# Nanobody substitutions against a desulfoferrodoxin iron-binding domain protein

The site on the target, a bacterial desulfoferrodoxin ferrous iron-binding domain-containing protein, posed a problem of mixed chemistry. Its strands and loops placed carboxylates among histidines, aromatic rings and aliphatic side chains, so a binder had to cover nonpolar surface without stranding charges away from water or a polar partner.

Target sequence: MEPQVEPKEKHIPVIEKLEDNKVIVKVGAVEHPMTEEHFIEWIELYKSGELVKHVDLKPSDKPEATFEVEFESLDDLMAKEHCNLHGTWQSDKEEMVV

Starting nanobody (VHH), 115 residues: QVQLVESGGALVQPGGSLRLSCAASGFTVSGKSMRWYRQAPGKEREWVAGMYGKDGYISYEDSVKGRFTISRDDARNTVYLQMNSLKPEDTAVYYCNVYAGEDYWGQGTQVTVSS

Structure prediction before any mutation:
């Protein structure tokens, strides 16, 4: 019997462009659970190393957030999220951030 | 049951400092995600800082980063917000928050920065 592990695809935030000045951050490419026992507590968007906005989430929310931000390239943006059980993850890394 | 009581709000001059306290009862603050919010007159309540989860990840709203410090004293079951280099735009009622099946808020403590 193989151990059950949560895929990295449920944690690494994904940034998608909605409009020239708007993006959505989804956690992750596969939707993360949002239950009282296991959920994404917040999503943060960064532009060129500076925090744009922090959004607290509840189990009743979808694990996503929309941000109004001016950007020239998605490469200037980075997102973080925090899972109550599995720590902090970033869009530009494939491992949990400490 | 769950209760949060903020204290430490005062009138201070620009450049001054204050330390806010959030005394918690009905649960243990250690390992919980604890947040500070503030609300200025006529504005929506806004997030200021948080200490999240078992790893204690700390995050700050951009305008307070470098000036405010969130911390926790497990022995006193209390969360603090040290506020330095205060500015008039920091004037607000400050609220402590925890989510435990639902949101719990304190009654708030007034911080006024004026000469």
């Amino acid at each position: 019997m193989e151990p059950q592990v949560e895929p990295k695809e449920k944690h690494i935030p994904v940034i998608e462009k909605l409009e020239d000045n708007k993006v959505i951050v989804k956690v992750g490419a596969v939707e993360h659970p949002m239950t009282e026992e296991h959920f994404i507590e917040w999503i943060e968007l960064y532009k060129s190393g500076e925090l744009v906005k922090h959004v607290d989430l509840k189990p009743s929310d979808k694990p996503e957030a929309t941000f109004e931000v001016e950007f020239e390239s998605l490469d200037d943006l980075m997102a973080k999220e925090h899972c109550n059980l599995h720590g902090t993850w970033q869009s530009d890394k494939e491992e949990m951030v400490v | 049951q769950v209760q949060l009581v903020e204290s430490g709000g005062a009138l201070v001059q620009p450049g001054g400092s204050l330390r806010l306290s959030c005394a918690a009862s009905g649960f243990t603050v250690s390992g919980k995600s604890m947040r500070w919010y503030r609300q200025a007159p006529g504005k929506e309540r806004e997030w200021v800082a948080g200490m999240y989860g078992k790893d204690g990840y700390i995050s700050y709203e951009d305008s307070v980063k470098g000036r405010f410090t969130i911390s926790r004293d497990d022995a006193r079951n209390t969360v603090y917000l040290q506020m330095n280099s205060l500015k008039p735009e920091d004037t607000a009622v400050y609220y402590c928050n925890v989510y435990a099946g639902e949101d719990y808020w304190g009654q708030g403590t007034q911080v006024t920065v004026s000469s």

All structures and effects on binding were computed rather than measured, with each outcome reflecting how a structure prediction model rated the interface. Numbering ran sequentially along each chain and followed no antibody scheme.

Initially, binder R35, Y37 and Y52 converged on target D56, while binder W47, Y52 and Y57 covered a patch formed by target W42, H54 and H82. Binder S33 and S59 hydrogen-bonded to target E41 and E44, respectively. In the binder's CDR3, Y99 lay against target loops and D103 paired with target K58.

Round 1. With S59→R and Y99→E, the binder scored about level with the starting design, which remained the running best. In CDR2, arginine replaced the hydrogen bond to target E44 with a salt bridge and reached target W42 and Y46. In CDR3, glutamate kept the tyrosine's contacts with target K58 and P59 but lost E36 and F39. A gain at one position may have offset a loss at the other.

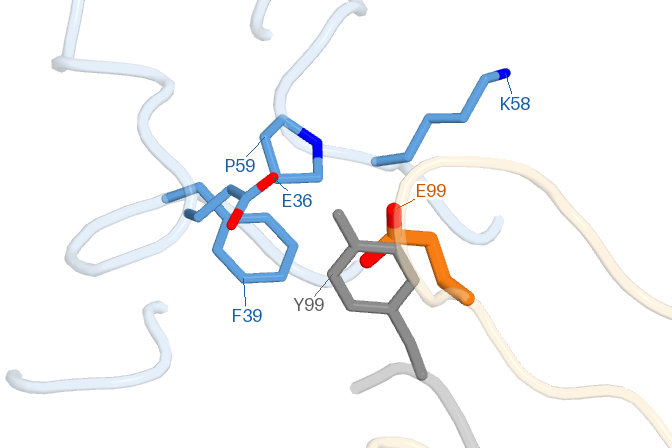
Binder Y99→E is shown with the old side chain in gray, the new one in orange, and target E36, F39, K58 and P59 in blue. In every panel, a dashed line is a polar contact in that particular model; only those that persist from model to model count as bonds in the text.

Round 2. G53→T in CDR2 and G101→A in CDR3 were together predicted to impair binding. Binder G53 had only grazed target E41 and H82, and binder G101 had grazed target E36. The variant could not be placed reliably. Added side chains may have crowded the interface or restricted backbone conformations that glycine allows.

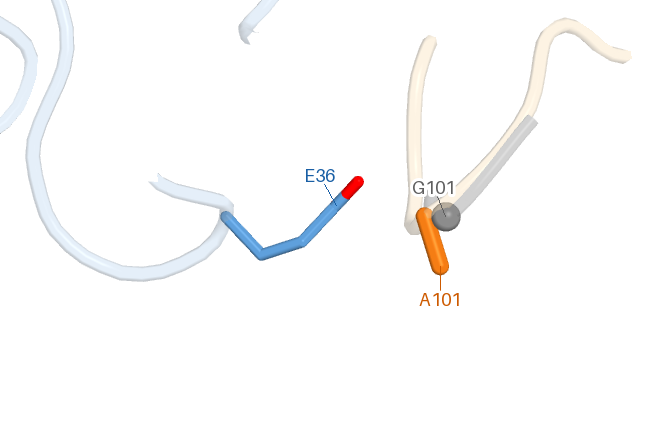
Binder G101→A is overlaid on the earlier design's pose near target E36.

Round 3. The CDR2 substitutions Y52→W and Y57→L gave much lower predicted affinity. Binder Y52 had rested against target W42, H54 and H82 and hydrogen-bonded to H54 and D56. Binder Y57 had contacted target W42, K80, H82 and T88. No dependable pose emerged, but tryptophan's greater bulk and missing hydroxyl offered one explanation, and leucine's shorter reach another.

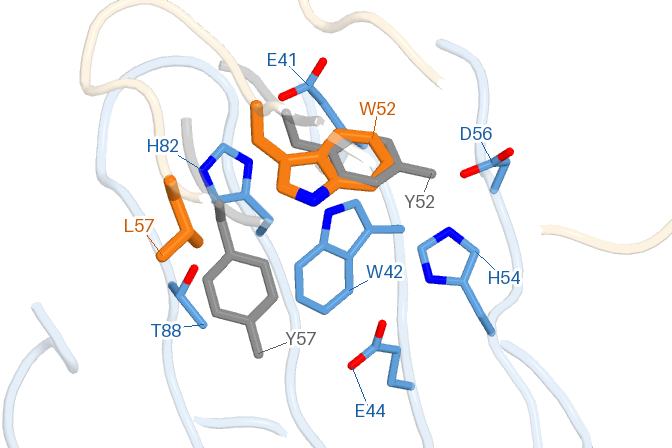
Binder Y52→W and Y57→L appear among target W42, H54, D56, H82 and T88.

Round 4. A variant carrying R35→H in CDR1 and D103→L in CDR3 scored far below the running best. The original residues had formed salt bridges with target D56 and K58, respectively. Histidine is shorter than arginine and mostly neutral, and leucine is uncharged, so both bridges were probably lost, although the new geometry was uncertain.

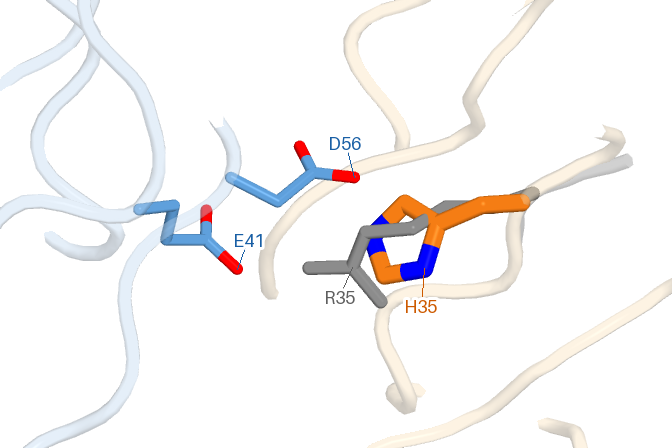
Binder R35→H is drawn beside target E41 and D56.

Round 5. Combining Y52→F with Y99→H produced a design expected to be a weaker binder. Phenylalanine lacked the hydroxyl available for bonding to target H54 and D56, while histidine offered a smaller ring to target E36, F39, K58 and P59. With no trustworthy model of the complex, either change remained a plausible cause.

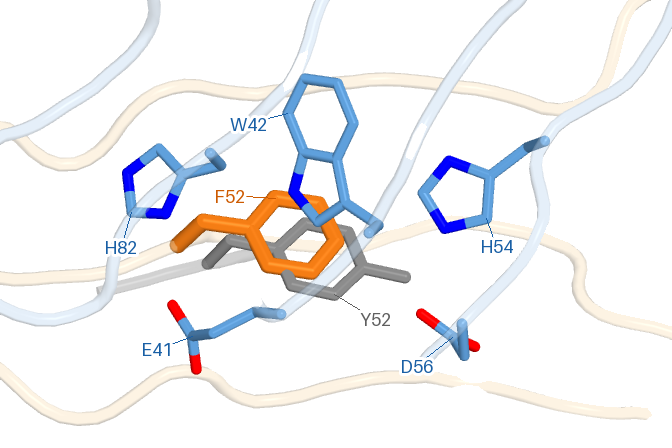
Binder Y52→F is shown with target E41, W42, H54, D56 and H82.

Round 6. Y57→F with D103→P was markedly inferior by the score. The pair removed the groups that had bonded to target K80 and K58, and the binding mode was left unresolved. Phenylalanine could in principle still cover target W42 and H82, whereas proline may also have distorted the CDR3 backbone.

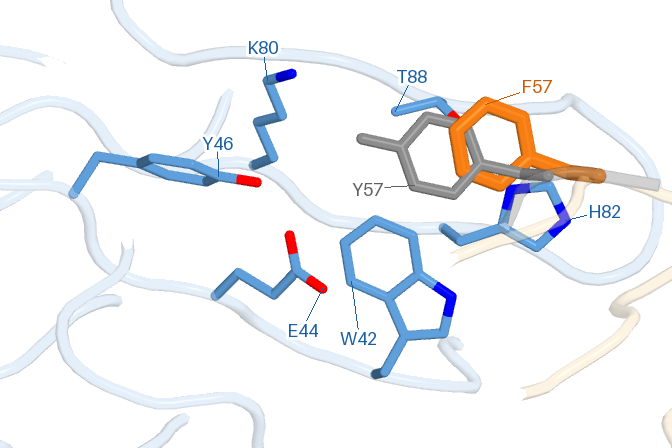
Binder Y57→F appears near target W42, K80, H82 and T88.

Round 7. Predicted affinity was lower after G53→N and G101→N. The glycines had lain close to target E41, H82 and E36, but the asparagine variant had no reliable placement. As in round 2, the result suggested that at least one position needed glycine's small size or flexibility.

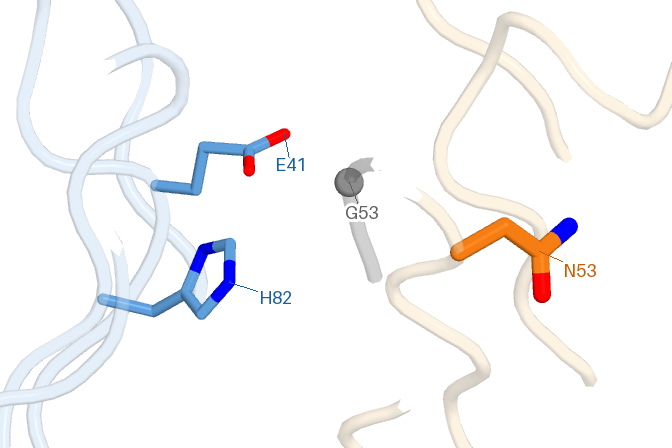
Binder G53→N is superimposed on the earlier design's pose beside target E41 and H82.

Round 8. S59→Q and D103→F were predicted to improve binding, and both entered the running best. The longer glutamine kept the hydrogen bond to target E44 and added one to Y46. Phenylalanine exchanged the salt bridge with target K58 for packing against target D56 and K58, plausibly using the lysine's hydrocarbon stem. These gains apparently outweighed lost CDR2 contacts with target K80, H82 and T88, though neither substitution was tested alone.

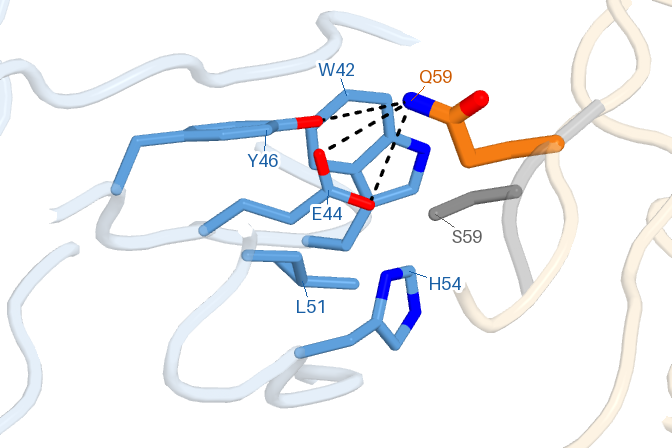
Binder S59→Q is drawn with target W42, E44 and Y46.

Round 9. The CDR2 pair G56→E and Y57→L scored above the running best and was carried forward. Binder position 56 made no persistent target contact before or after, and leucine covered target W42 and H82 as tyrosine had. Binder Q59 gained packing against target W42 but lost its bond to Y46. These contacts did not clearly explain the gain. Leucine's acceptance here did suggest that Y52→W had been the greater liability in round 3.

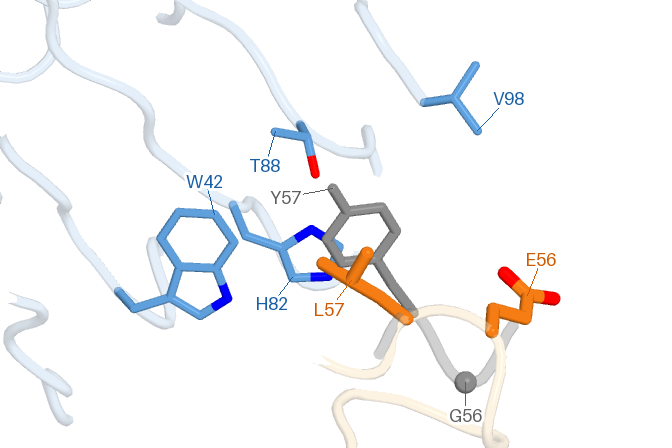
Binder Y57→L and G56→E are shown with target W42, H82, T88 and V98.

Round 10. Q59→K with Y99→Q left predicted affinity essentially unchanged, and neither was retained. Lysine stayed against target W42 and turned the hydrogen bond to E44 into a salt bridge. Glutamine at binder position 99 contacted target F39, K58 and P59 but gave up E36. As in round 1, the two effects may have cancelled, or both may have been small.

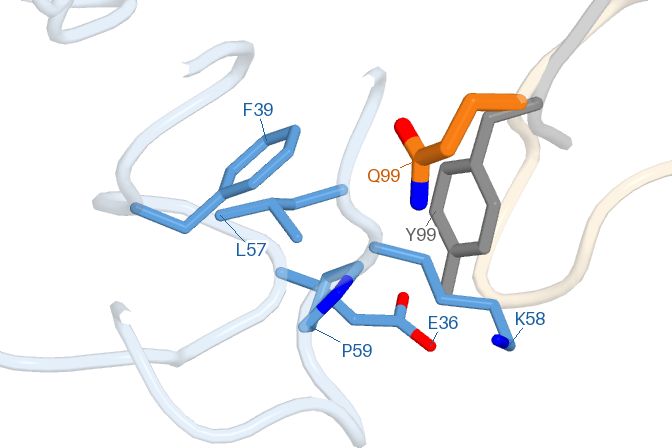
Binder Y99→Q appears beside target E36, F39, K58 and P59.

Round 11. L57→K and Y99→E yielded a design expected to be a much weaker binder. Lysine introduced charge where leucine had covered target W42 and H82, and glutamate put an acid near target E36. The pose was indeterminate. Because Y99→E had been tolerated in round 1, suspicion fell on the lysine, although that earlier design had differed at other positions too.

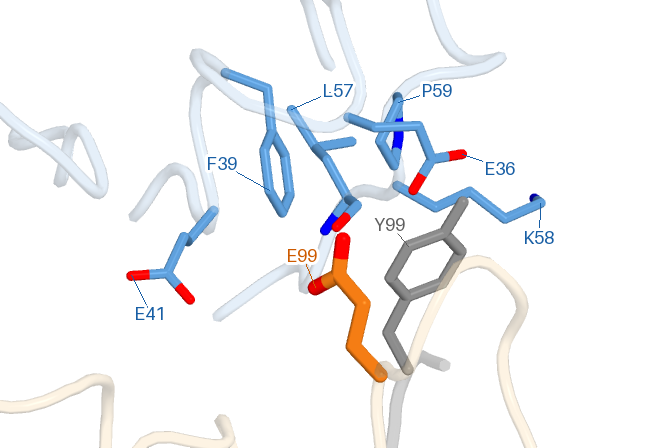
Binder Y99→E is laid onto the earlier design's pose near target E36, F39, K58 and P59.

Round 12. The design bearing R35→Y and F103→T scored far below the running best. Tyrosine could not reproduce arginine's charge pairing with target D56, and threonine offered less surface than the phenylalanine that had lain across target D56, L57 and K58. No credible complex was obtained, perhaps because both changes undermined contact with the same target segment.

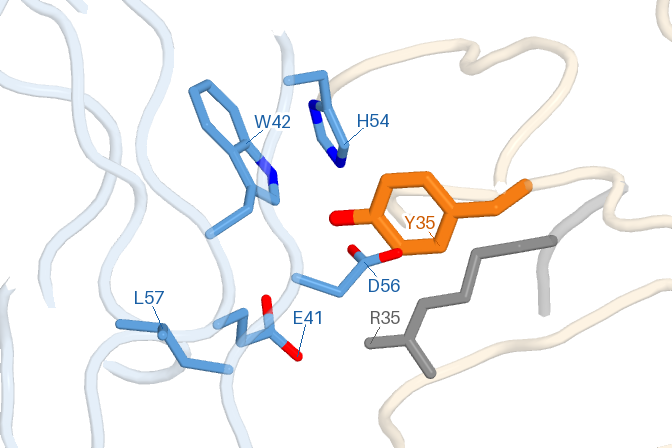
Binder R35→Y is shown among target E41, W42, H54, D56 and L57.

Round 13. Two CDR3 substitutions, Y99→R and G101→V, were predicted to impair binding severely. Tyrosine had bonded to target E36 and rested against K58 and P59. Arginine might have paired with that glutamate but risked repulsion from the lysine, while branched valine may have strained the loop. The modelled placement was too uncertain to distinguish these possibilities.

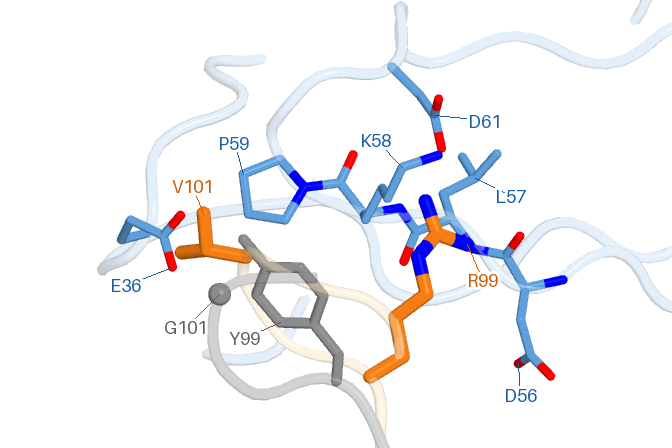
Binder Y99→R and G101→V are overlaid on the earlier design's pose with target E36, K58, P59 and D61.

Round 14. Q59→S and F103→D, which restored the starting residues, were inferior by the score. Serine kept the hydrogen bond to target E44 but no longer reached W42. Aspartate regained the salt bridge to target K58 at the expense of packing along target D56, L57 and K58. This agreed with round 8 and suggested that the pair's broader coverage was worth more than that salt bridge.

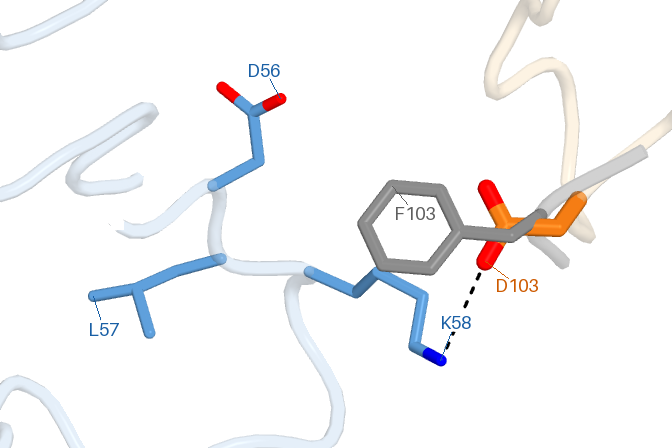
Binder F103→D is drawn against target D56, L57 and K58.

Round 15. With S33→N and R35→T in CDR1, predicted affinity was far lower. Asparagine preserved the hydrogen bond to target E41, but the short threonine scarcely reached target D56, forfeiting arginine's salt bridge and packing. Binder Q59 also lost its bond to target E44. Removal of the arginine was the likelier cause.

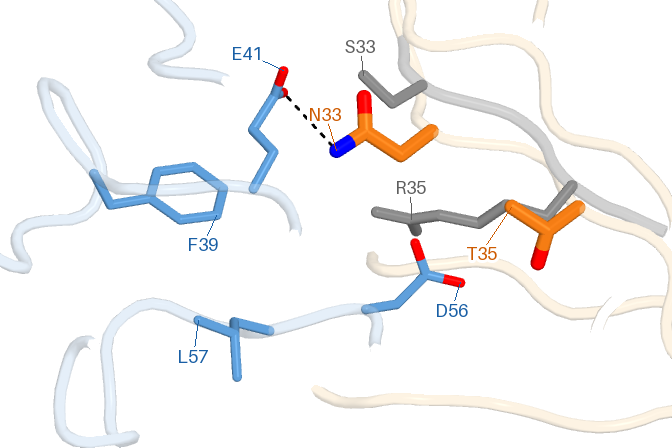
Binder S33→N and R35→T appear with target F39, E41, D56 and L57.

Round 16. S33→G in CDR1 with I58→R in CDR2 was superior by the score and became the running best. Glycine gave up serine's hydrogen bond to target E41, and binder position 58 had no lasting target contact in either form. New contacts arose elsewhere: the backbone of binder G53 bonded to target E41, while binder K54 formed a backbone-to-backbone hydrogen bond with target N84 and leaned on L85. Either substitution may have helped CDR2 settle against the target.

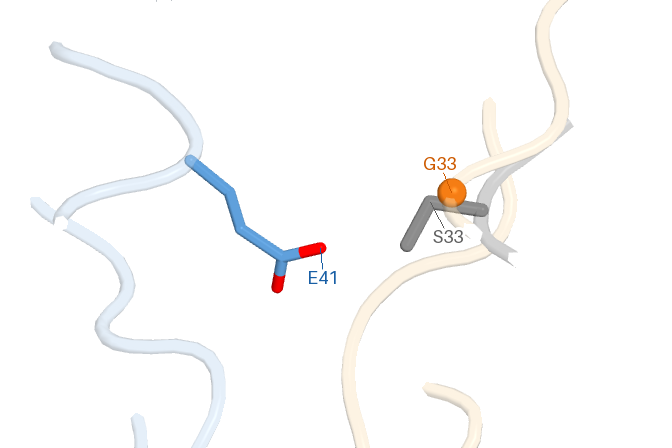
Binder S33→G is shown next to target E41.

Round 17. R35→A together with Y99→K scored far below the running best. Alanine removed the charged partner of target D56, and lysine replaced the ring that had covered target E36, K58 and P59. Although the variant had no well-defined pose, the outcome matched every earlier replacement of binder R35.

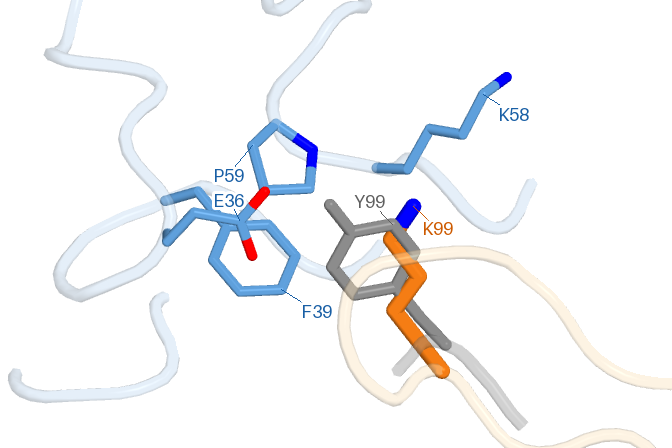
Binder Y99→K is superimposed on the earlier design's pose beside target E36, F39, K58 and P59.

The overall best design came from round 16 and scored far above the start. It carried S33→G, G56→E, Y57→L, I58→R, S59→Q and D103→F, and its interface was predicted with confidence.

Final sequence: QVQLVESGGALVQPGGSLRLSCAASGFTVSGKGMRWYRQAPGKEREWVAGMYGKDELRQYEDSVKGRFTISRDDARNTVYLQMNSLKPEDTAVYYCNVYAGEFYWGQGTQVTVSS

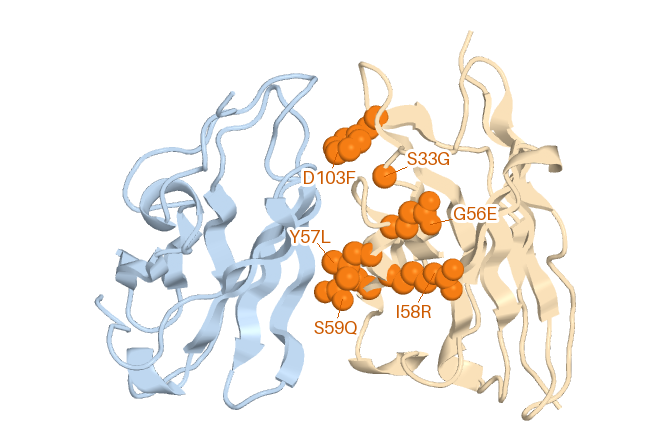
The whole final complex is shown with the target in pale blue, the binder in pale orange, and side chains that differ from the start as orange spheres.

Overall, the predictions favored a polar anchor on target D56 surrounded by close packing. Binder R35 supplied the salt bridge, binder Y37 and Y52 supplied hydrogen bonds, and binder W47 and Y52 covered target H54. Around this core, the preferred binder side chains were a nonpolar leucine at 57 against target W42 and H82, a long hydrogen-bond donor at 59 reaching target W42 and E44, and an aromatic ring at 103 along target D56 to K58. Tyrosine at binder position 99 suited target E36, K58 and P59, and glutamate or glutamine kept pace only alongside a positive residue at binder position 59. Binder G33 with R58 was also favored, possibly through its effect on CDR2.

The predictions argued against replacing binder R35 or Y52, enlarging binder G53 and G101, or placing positive charge at binder positions 57 or 99, despite the site's many acids. Because all substitutions came in pairs, these preferences for individual positions remained inferences.